Researcher: The target is a membrane-anchored ubiquitin-fold protein from a flowering plant, and the binder is a nanobody, numbered sequentially along its chain.

Target: MSAAQDQLEIKFRLIDGTDIGPKSFSAATSVATLKENILAQWPKEKDNGPRTVKDVKLISAGRILENNRTVAECRSPLCDIPGGVTTMHVVVQPPAQEKDKDWWLLTILKLVK

Starting binder: QVKLEESGGGSVQAGGSLRLSCAASGHIDSAYIMGWFRQVPGKEREGVARIITIIDFTWYADSVRDRFTISQDNAKNTVYLQMNSLKLEDTAIYYCTLITDDPEDPDGVERVWGQGTQVTVSS

Predicted complex (target, then binder):
Amino acid sequence: MSAAQDQLEIKFRLIDGTDIGPKSFSAATSVATLKENILAQWPKEKDNGPRTVKDVKLISAGRILENNRTVAECRSPLCDIPGGVTTMHVVVQPPAQEKDKDWWLLTILKLVK
Amino acid sequence: QVKLEESGGGSVQAGGSLRLSCAASGHIDSAYIMGWFRQVPGKEREGVARIITIIDFTWYADSVRDRFTISQDNAKNTVYLQMNSLKLEDTAIYYCTLITDDPEDPDGVERVWGQGTQVTVSS
Repeated sequence: MSAAQDQLEIKFRLIDGTDIGPKSFSAATSVATLKENILAQWPKEKDNGPRTVKDVKLISAGRILENNRTVAECRSPLCDIPGGVTTMHVVVQPPAQEKDKDWWLLTILKLVK
Repeated sequence: QVKLEESGGGSVQAGGSLRLSCAASGHIDSAYIMGWFRQVPGKEREGVARIITIIDFTWYADSVRDRFTISQDNAKNTVYLQMNSLKLEDTAIYYCTLITDDPEDPDGVERVWGQGTQVTVSS
């Protein structure tokens, strides 16, 4: 019975303001699995998408989410609203040739405050 | 106004180590990014290492990863760059920088640069 009660609707907000999802995930889903989903669903028309999970930072409720945590472990401030859609912010670490840019670190700073 | 006080530069033989320090003072938000860029004369500055202080998140340029370590003492608003296994190509002017929220614009940032410190690696 409780599988439906452990589902969360999650949408992933990109830095340009567009979204991937919303999509349903079980509470047992790992953050690493969420990032794999983002890689798999990255809009084909956008350049410079993440190549691996290491390039993806997910931020929710002012915290960078750790790969080994589950959605349930991140739930308290995000998942208390039944039927709601949880927004997680996506920041993609740029390739090494853009190493003089601070934009991605500034984005993280703004989101964790 | 935020000020940065840099120290720890100098000369060392290849394979050696140096430790840079950068202390921030003034009116500083609790959440900021500190770190170092470096510049070889005639070339553009490149990022070396950065830290987002409130979450202890670190980043390193590929050329220094595993040789350099950035760390912080939050009580003193100070960051340190431990530079090990130094190479000739690490010779540069190292600039400490700090980015924090602009007190007059909640969507803006204030960016501060240090004066720079010379690091010279010789064979």

Where is the site?

Modeller: Mainly on the target's C-terminal helix, where W104, L105, L106, I108, L109 and V112 form a hydrophobic surface flanked by D102, K110 and K113. The target's K57 and I64 lie nearby. All complexes here are computer models, so every outcome is a prediction, not a measurement.

Researcher: Could I33Y boost the binder's affinity?

Modeller: No, it likely reduces binding sharply. I33, in CDR1, rests against the target's L105, L106 and L109, whereas the tyrosine variant has no reliable pose. A bulky ring with a hydroxyl may fit poorly among those leucines.

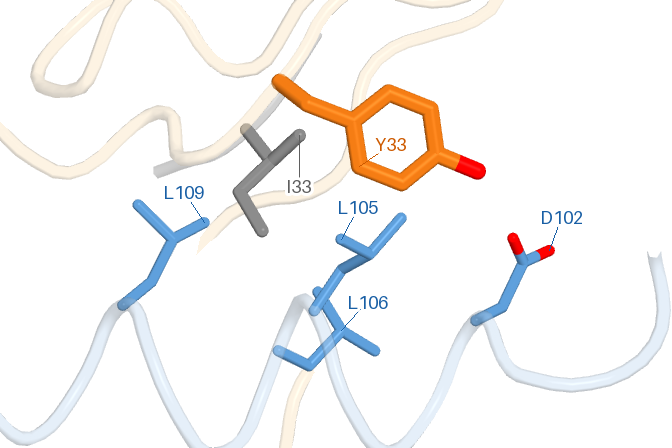
I33Y beside the target's D102, L105, L106 and L109, with the old side chain gray, the new one orange and target residues blue. The close-ups each come from a single predicted structure, whose polar contacts are dashed; only those that persist from model to model count as bonds in the text.

Researcher: Is Y32F/D101S bad news for binding?

Modeller: Yes, predicted binding suffers badly. Y32, in CDR1, only grazes the target's L109, but D101, in CDR3, forms salt bridges with its K110 and K113. The variant cannot be placed confidently. Losing the charge is a plausible cause, though the edits aren't separated.

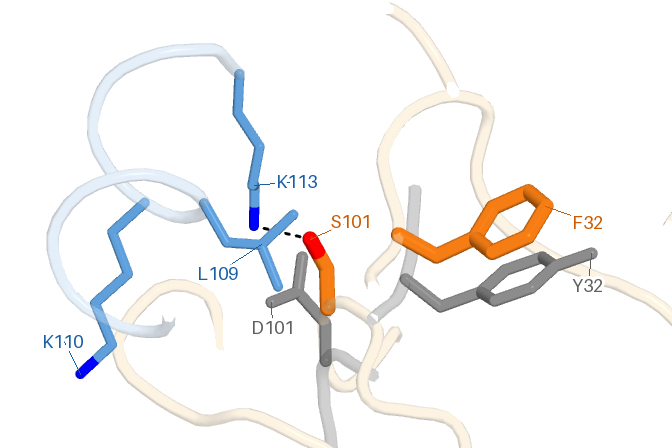
Y32F/D101S near the target's L109, K110 and K113.

Researcher: Say whether Y32R/I33T raises binding.

Modeller: It doesn't; it lowers predicted binding greatly, leaving no dependable pose. Threonine puts a smaller, polar group where I33 meets the target's leucines, and arginine adds positive charge near a lysine-bearing helix. Either could be responsible.

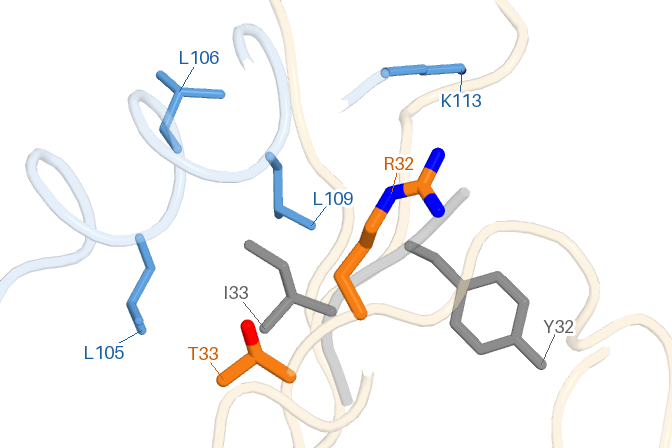
Y32R/I33T with the target's L105, L106, L109 and K113.

Researcher: How does binding shift, if at all, with I54V/D101E?

Modeller: It shifts downward in the prediction, and the pose becomes uncertain. I54, in CDR2, only brushes the target's V112. Glutamate keeps D101's charge but reaches farther, which might misalign the salt bridges, although the valine could contribute.

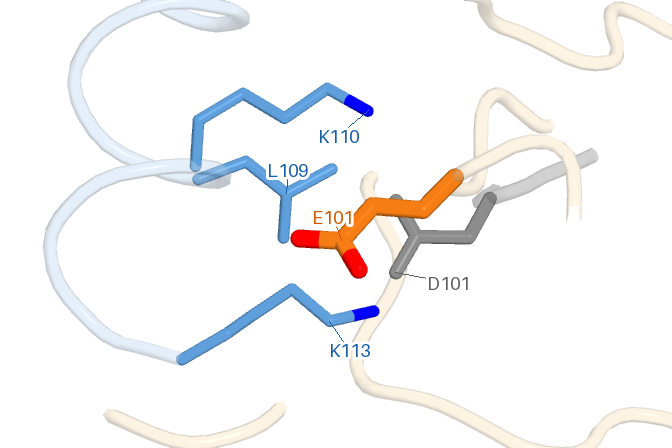
D101E, laid onto the earlier design's pose, near the target's L109, K110 and K113.

Researcher: Could F57L give the binder a tighter hold?

Modeller: No, a looser hold is predicted. F57, in CDR2, lies against the target's K57, I64, W104 and L105, spanning the helix and the neighbouring fold. Leucine yields no trustworthy pose, perhaps because it cannot cover that surface as a flat ring does.

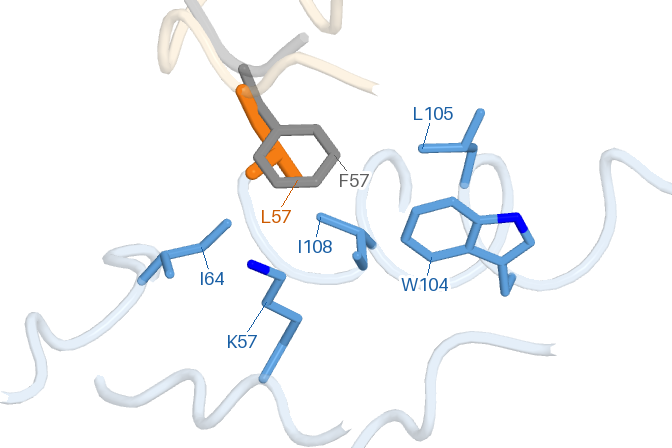
F57L among the target's K57, I64, W104, L105 and I108.

Researcher: Could D101L/D107R boost affinity?

Modeller: No, it likely reduces binding severely, with no settled pose. Leucine cannot make D101's salt bridges, and D107, a CDR3 residue that skims the target's K110, turns positive. Both edits plausibly make the loop less welcoming to lysines.

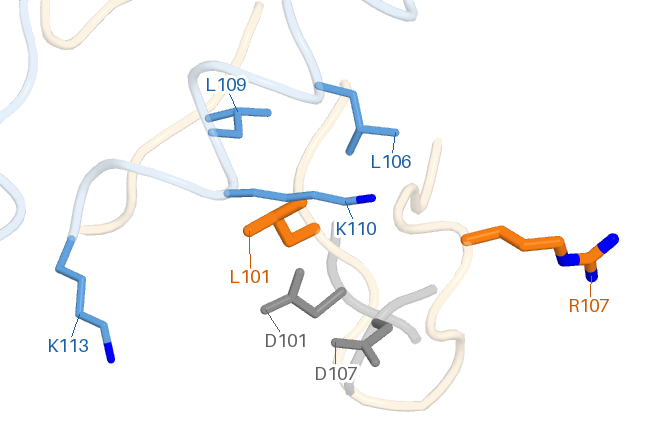
D101L/D107R near the target's L106, L109, K110 and K113.

Researcher: Is F57W/D107W bad news?

Modeller: Yes, modelled binding suffers heavily, and the binder has no convincing placement. Tryptophan stays aromatic but may be too large for F57's space beside the target's I64 and W104. The second tryptophan also removes an acid near the target's K110, so the blame is unclear.

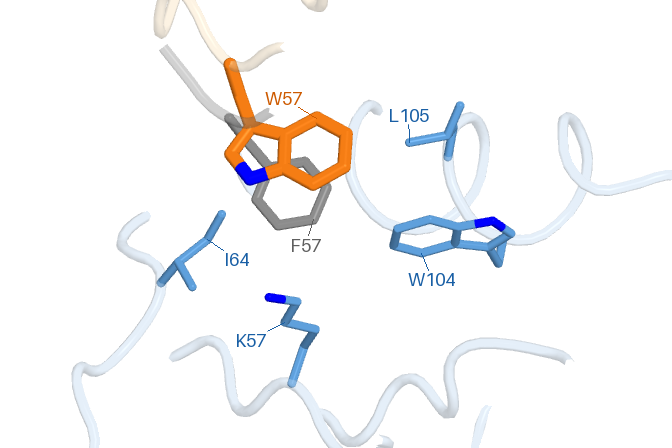
F57W with the target's K57, I64, W104 and L105.

Researcher: Say whether D29F/D101Q raises binding.

Modeller: It doesn't; predicted binding falls steeply. D29, in CDR1, and D101 both pair with the target's K113, and neither replacement is charged. Leaving that lysine without either partner may explain why no reliable pose emerges.

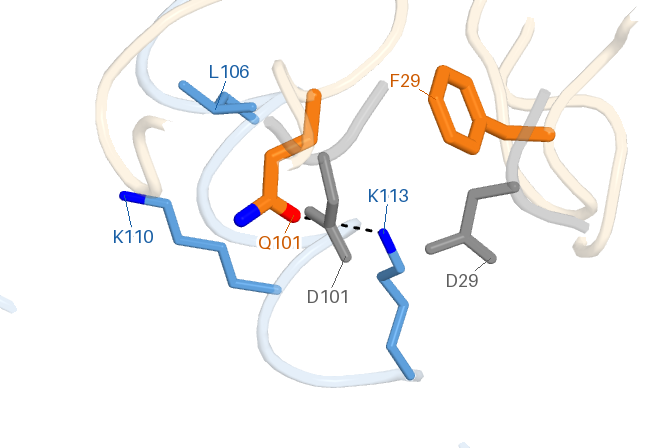
D29F/D101Q near the target's L106, K110 and K113.

Researcher: How does binding shift with D101N/R111F?

Modeller: Far downward, by prediction, with the pose unresolved. Asparagine keeps D101's shape without its charge, while phenylalanine removes the CDR3 arginine that pairs with the target's D102. Charge pairing is probably lost at both ends of the helix.

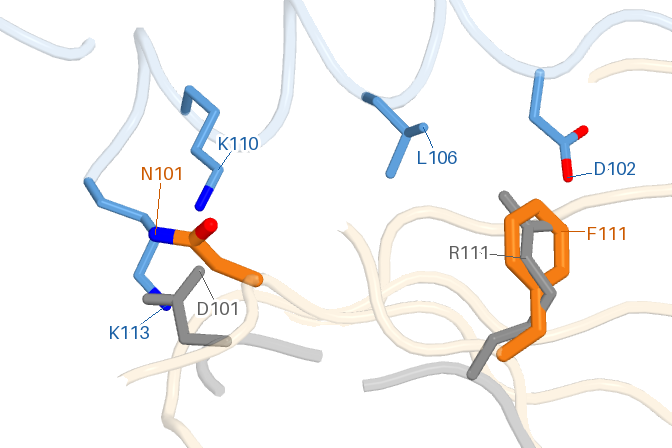
D101N/R111F, laid onto the earlier design's pose, with the target's D102, L106, K110 and K113.

Researcher: Could I55L/D101E give a tighter hold?

Modeller: No, the expected hold is looser, without a clear pose. I55, in CDR2, touches the target's I64 and V112, and leucine branches differently. Both glutamate variants fall, which casts suspicion on D101E without isolating it. The starting design is still the running best.

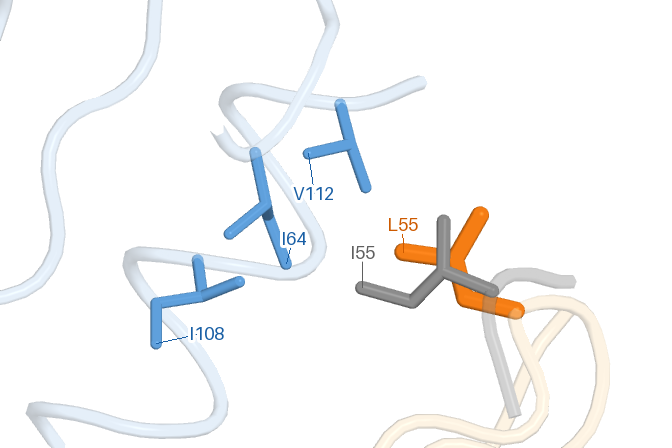
I55L beside the target's I64, I108 and V112.

Researcher: Could I55V/P103T boost affinity?

Modeller: Yes, it likely boosts binding, and this becomes the running best. The shorter V55 keeps the target's V112 but leaves its I64. Position 103, in CDR3, makes no steady contact as either residue. Elsewhere, the binder's V109 gains contact with the target's L106, while D101 loses its bridge to the target's K110. Removing proline may let the loop resettle, but neither edit can claim the credit.

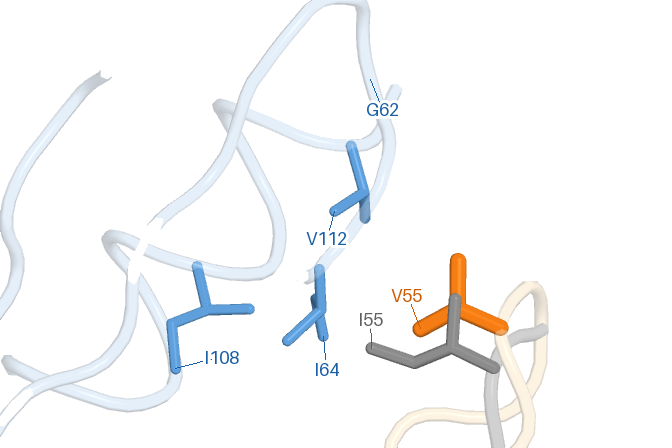
I55V near the target's G62, I64, I108 and V112.

Researcher: On that background, is A31S/I52T bad news?

Modeller: Yes, predicted binding suffers greatly, and no credible pose remains. A31, in CDR1, sits against the target's K113, and I52, in CDR2, against its L105, I108 and L109. Both edits add hydroxyls, which are probably costly to bury against hydrocarbon.

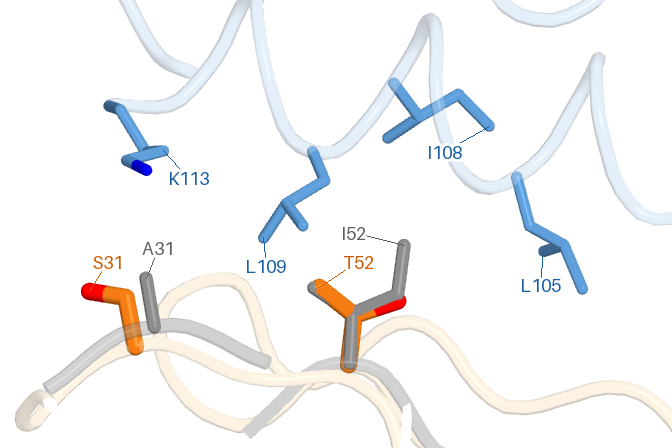
A31S/I52T, laid onto the earlier design's pose, with the target's L105, I108, L109 and K113.

Researcher: Say whether W59F raises binding.

Modeller: It does in the prediction, and it joins the running best. At this CDR2 position tryptophan packs against the target's W104; phenylalanine keeps that and adds its Q93 and K99. The target's D100 also gains a hydrogen bond from the backbone of framework G47 and a salt bridge with the binder's R50. The smaller ring may let the loop preceding the helix come closer.

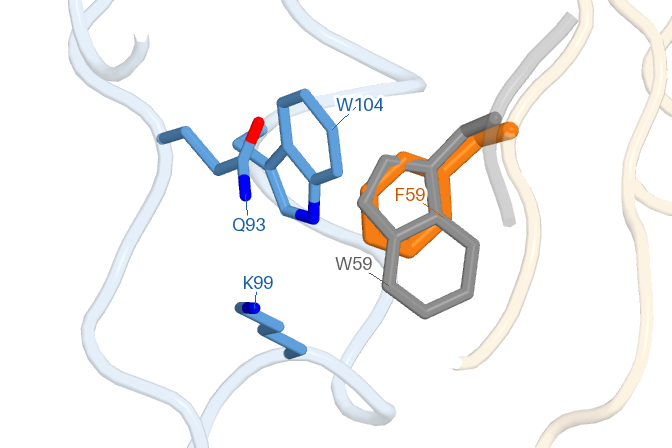
W59F with the target's Q93, K99 and W104.

Researcher: How does binding shift with E104I/E110D?

Modeller: It shifts upward in the model, so both edits are carried forward. Neither CDR3 position touches the target steadily, before or after. Elsewhere, the binder's A31 gains the target's L109, and I54 gains its L109 and V112. Meanwhile the binder's I33, R50 and F59 lose the target's L106, D100 and K99, respectively. The effect seems indirect, and the contacts don't show its cause.

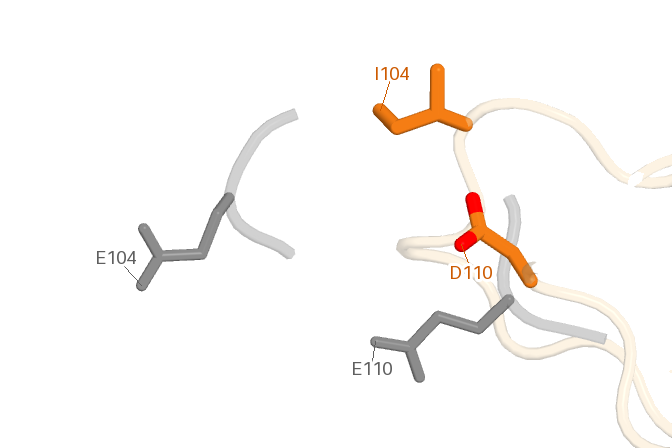
E104I/E110D, with the old binder laid onto the new pose and no target residue close enough to draw.

Researcher: Could I52V give a tighter hold?

Modeller: No, the predicted hold stays similar, and the edit isn't kept. I52 contacts the target's I108 and L109, while valine contacts its L105 and L109, and the binder's I54 loses L109. A slightly smaller hydrophobic side chain appears tolerable here.

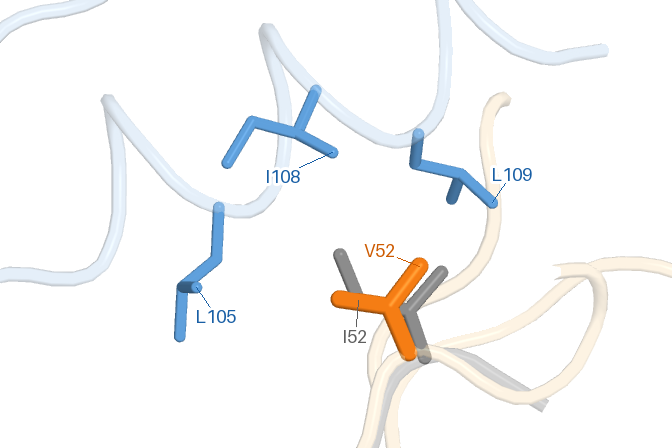
I52V beside the target's L105, I108 and L109.

Researcher: Could I54V alone boost affinity?

Modeller: No, binding likely stays level, so I54 remains. It now lies against the target's L109, V112 and K113, whereas valine just grazes the first two, and the binder's A31 loses K113. That lost packing seems to matter little.

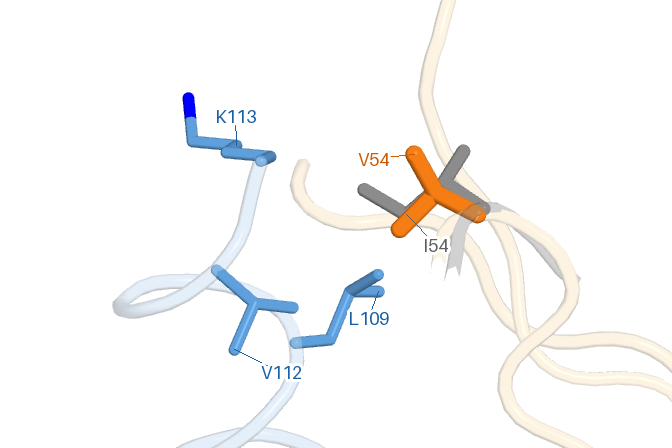
I54V near the target's L109, V112 and K113.

Researcher: Is I54V/G108D bad news?

Modeller: Yes, predicted binding suffers. V54 again makes only light contact, and position 108, in CDR3, has no steady contact either way. The binder's P106 comes off the target's D102, W103 and L106. New polar links, from the binder's R50 and R111 to the target's D100 and from T103 to its K110, apparently don't compensate. Since I54V alone is neutral, adding aspartate may unsettle the loop in this combination.

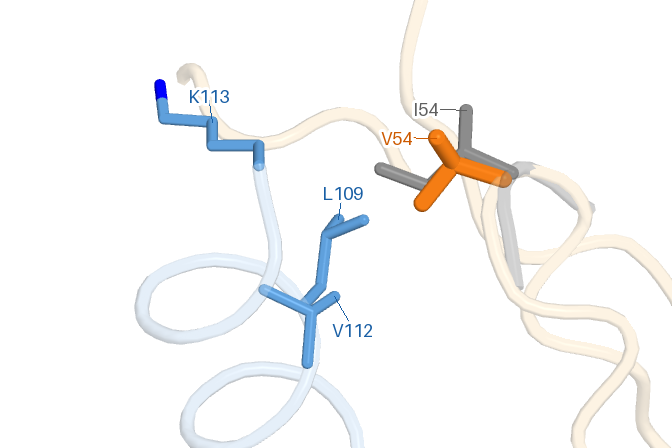
I54V, from the I54V/G108D variant, with the target's L109, V112 and K113.

Researcher: Say whether I54V/T100S raises binding.

Modeller: It doesn't; computed binding is flat, and the running best stands. Valine loosens the packing as before. The binder's position 100, in CDR3, only skims the target's L106 and L109 as threonine or serine, so its methyl group seems dispensable.

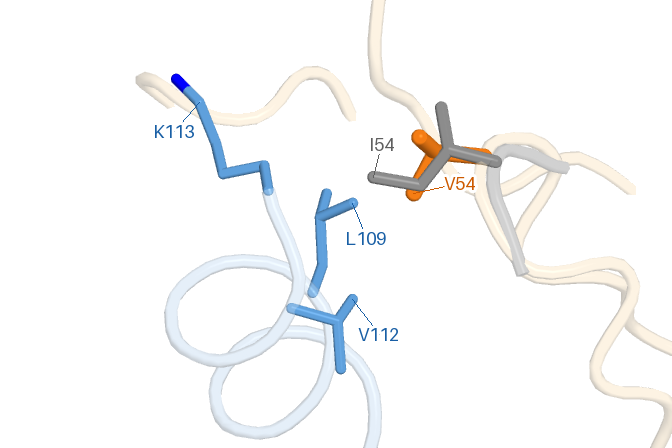
I54V, from the I54V/T100S variant, with the target's L109, V112 and K113.

Researcher: How does binding shift with T100S/G108D?

Modeller: It doesn't shift appreciably in the prediction, so neither edit is kept. S100 still skims the same leucines, and D108 makes no steady contact. The binder's I33 gains the target's L106, I99 gains its D102, and D107 hydrogen-bonds to the backbone of its W103, without net benefit. G108D therefore isn't harmful in every setting.

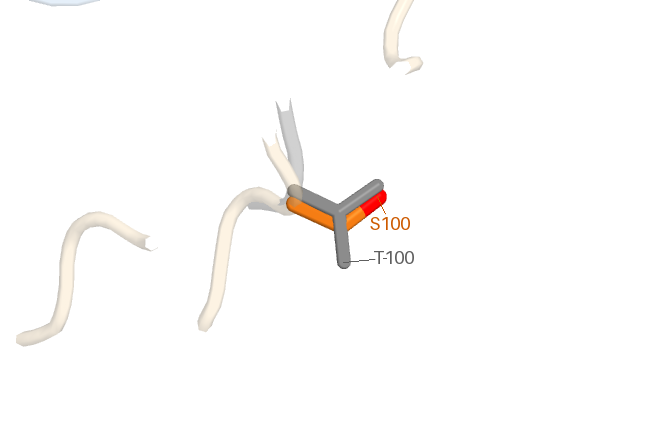
T100S, with no target residue close enough to draw.

Researcher: Which design is best overall?

Modeller: The one from step 14, carrying I55V/W59F/P103T/E104I/E110D. Its predicted binding is far better than the start's, and its modelled interface is confident.

Final binder: QVKLEESGGGSVQAGGSLRLSCAASGHIDSAYIMGWFRQVPGKEREGVARIITIVDFTFYADSVRDRFTISQDNAKNTVYLQMNSLKLEDTAIYYCTLITDDTIDPDGVDRVWGQGTQVTVSS

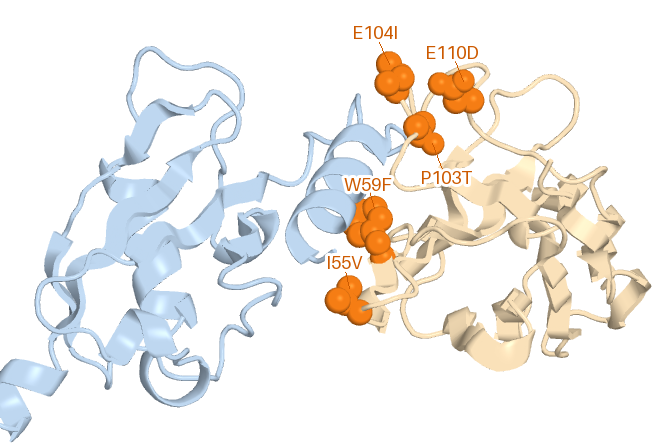
The final complex, with the target pale blue, the binder pale orange and side chains that differ from the start as orange spheres.

Researcher: What does this target want from a binder?

Modeller: The predictions favor compact hydrophobic side chains along its helix: the binder's A31, I33, I52, I54 and V55 cover the target's L105, I108, L109 and V112, with valine tolerated at 52 or 54. Phenylalanine suits binder position 57, against the target's K57, I64 and L105, and position 59, against its Q93 and W104. In CDR3, T103 and P106 meet the target's L106.

Complementary charges flank that core, with the binder's D101 facing the target's K113, and R50 and R111 facing its D102. Every variant replacing D101 fares worse, though always alongside another edit. The predictions argue against tyrosine at binder position 33, leucine at 57, and combinations that put polar groups on the hydrophobic face or strip away those charge pairs.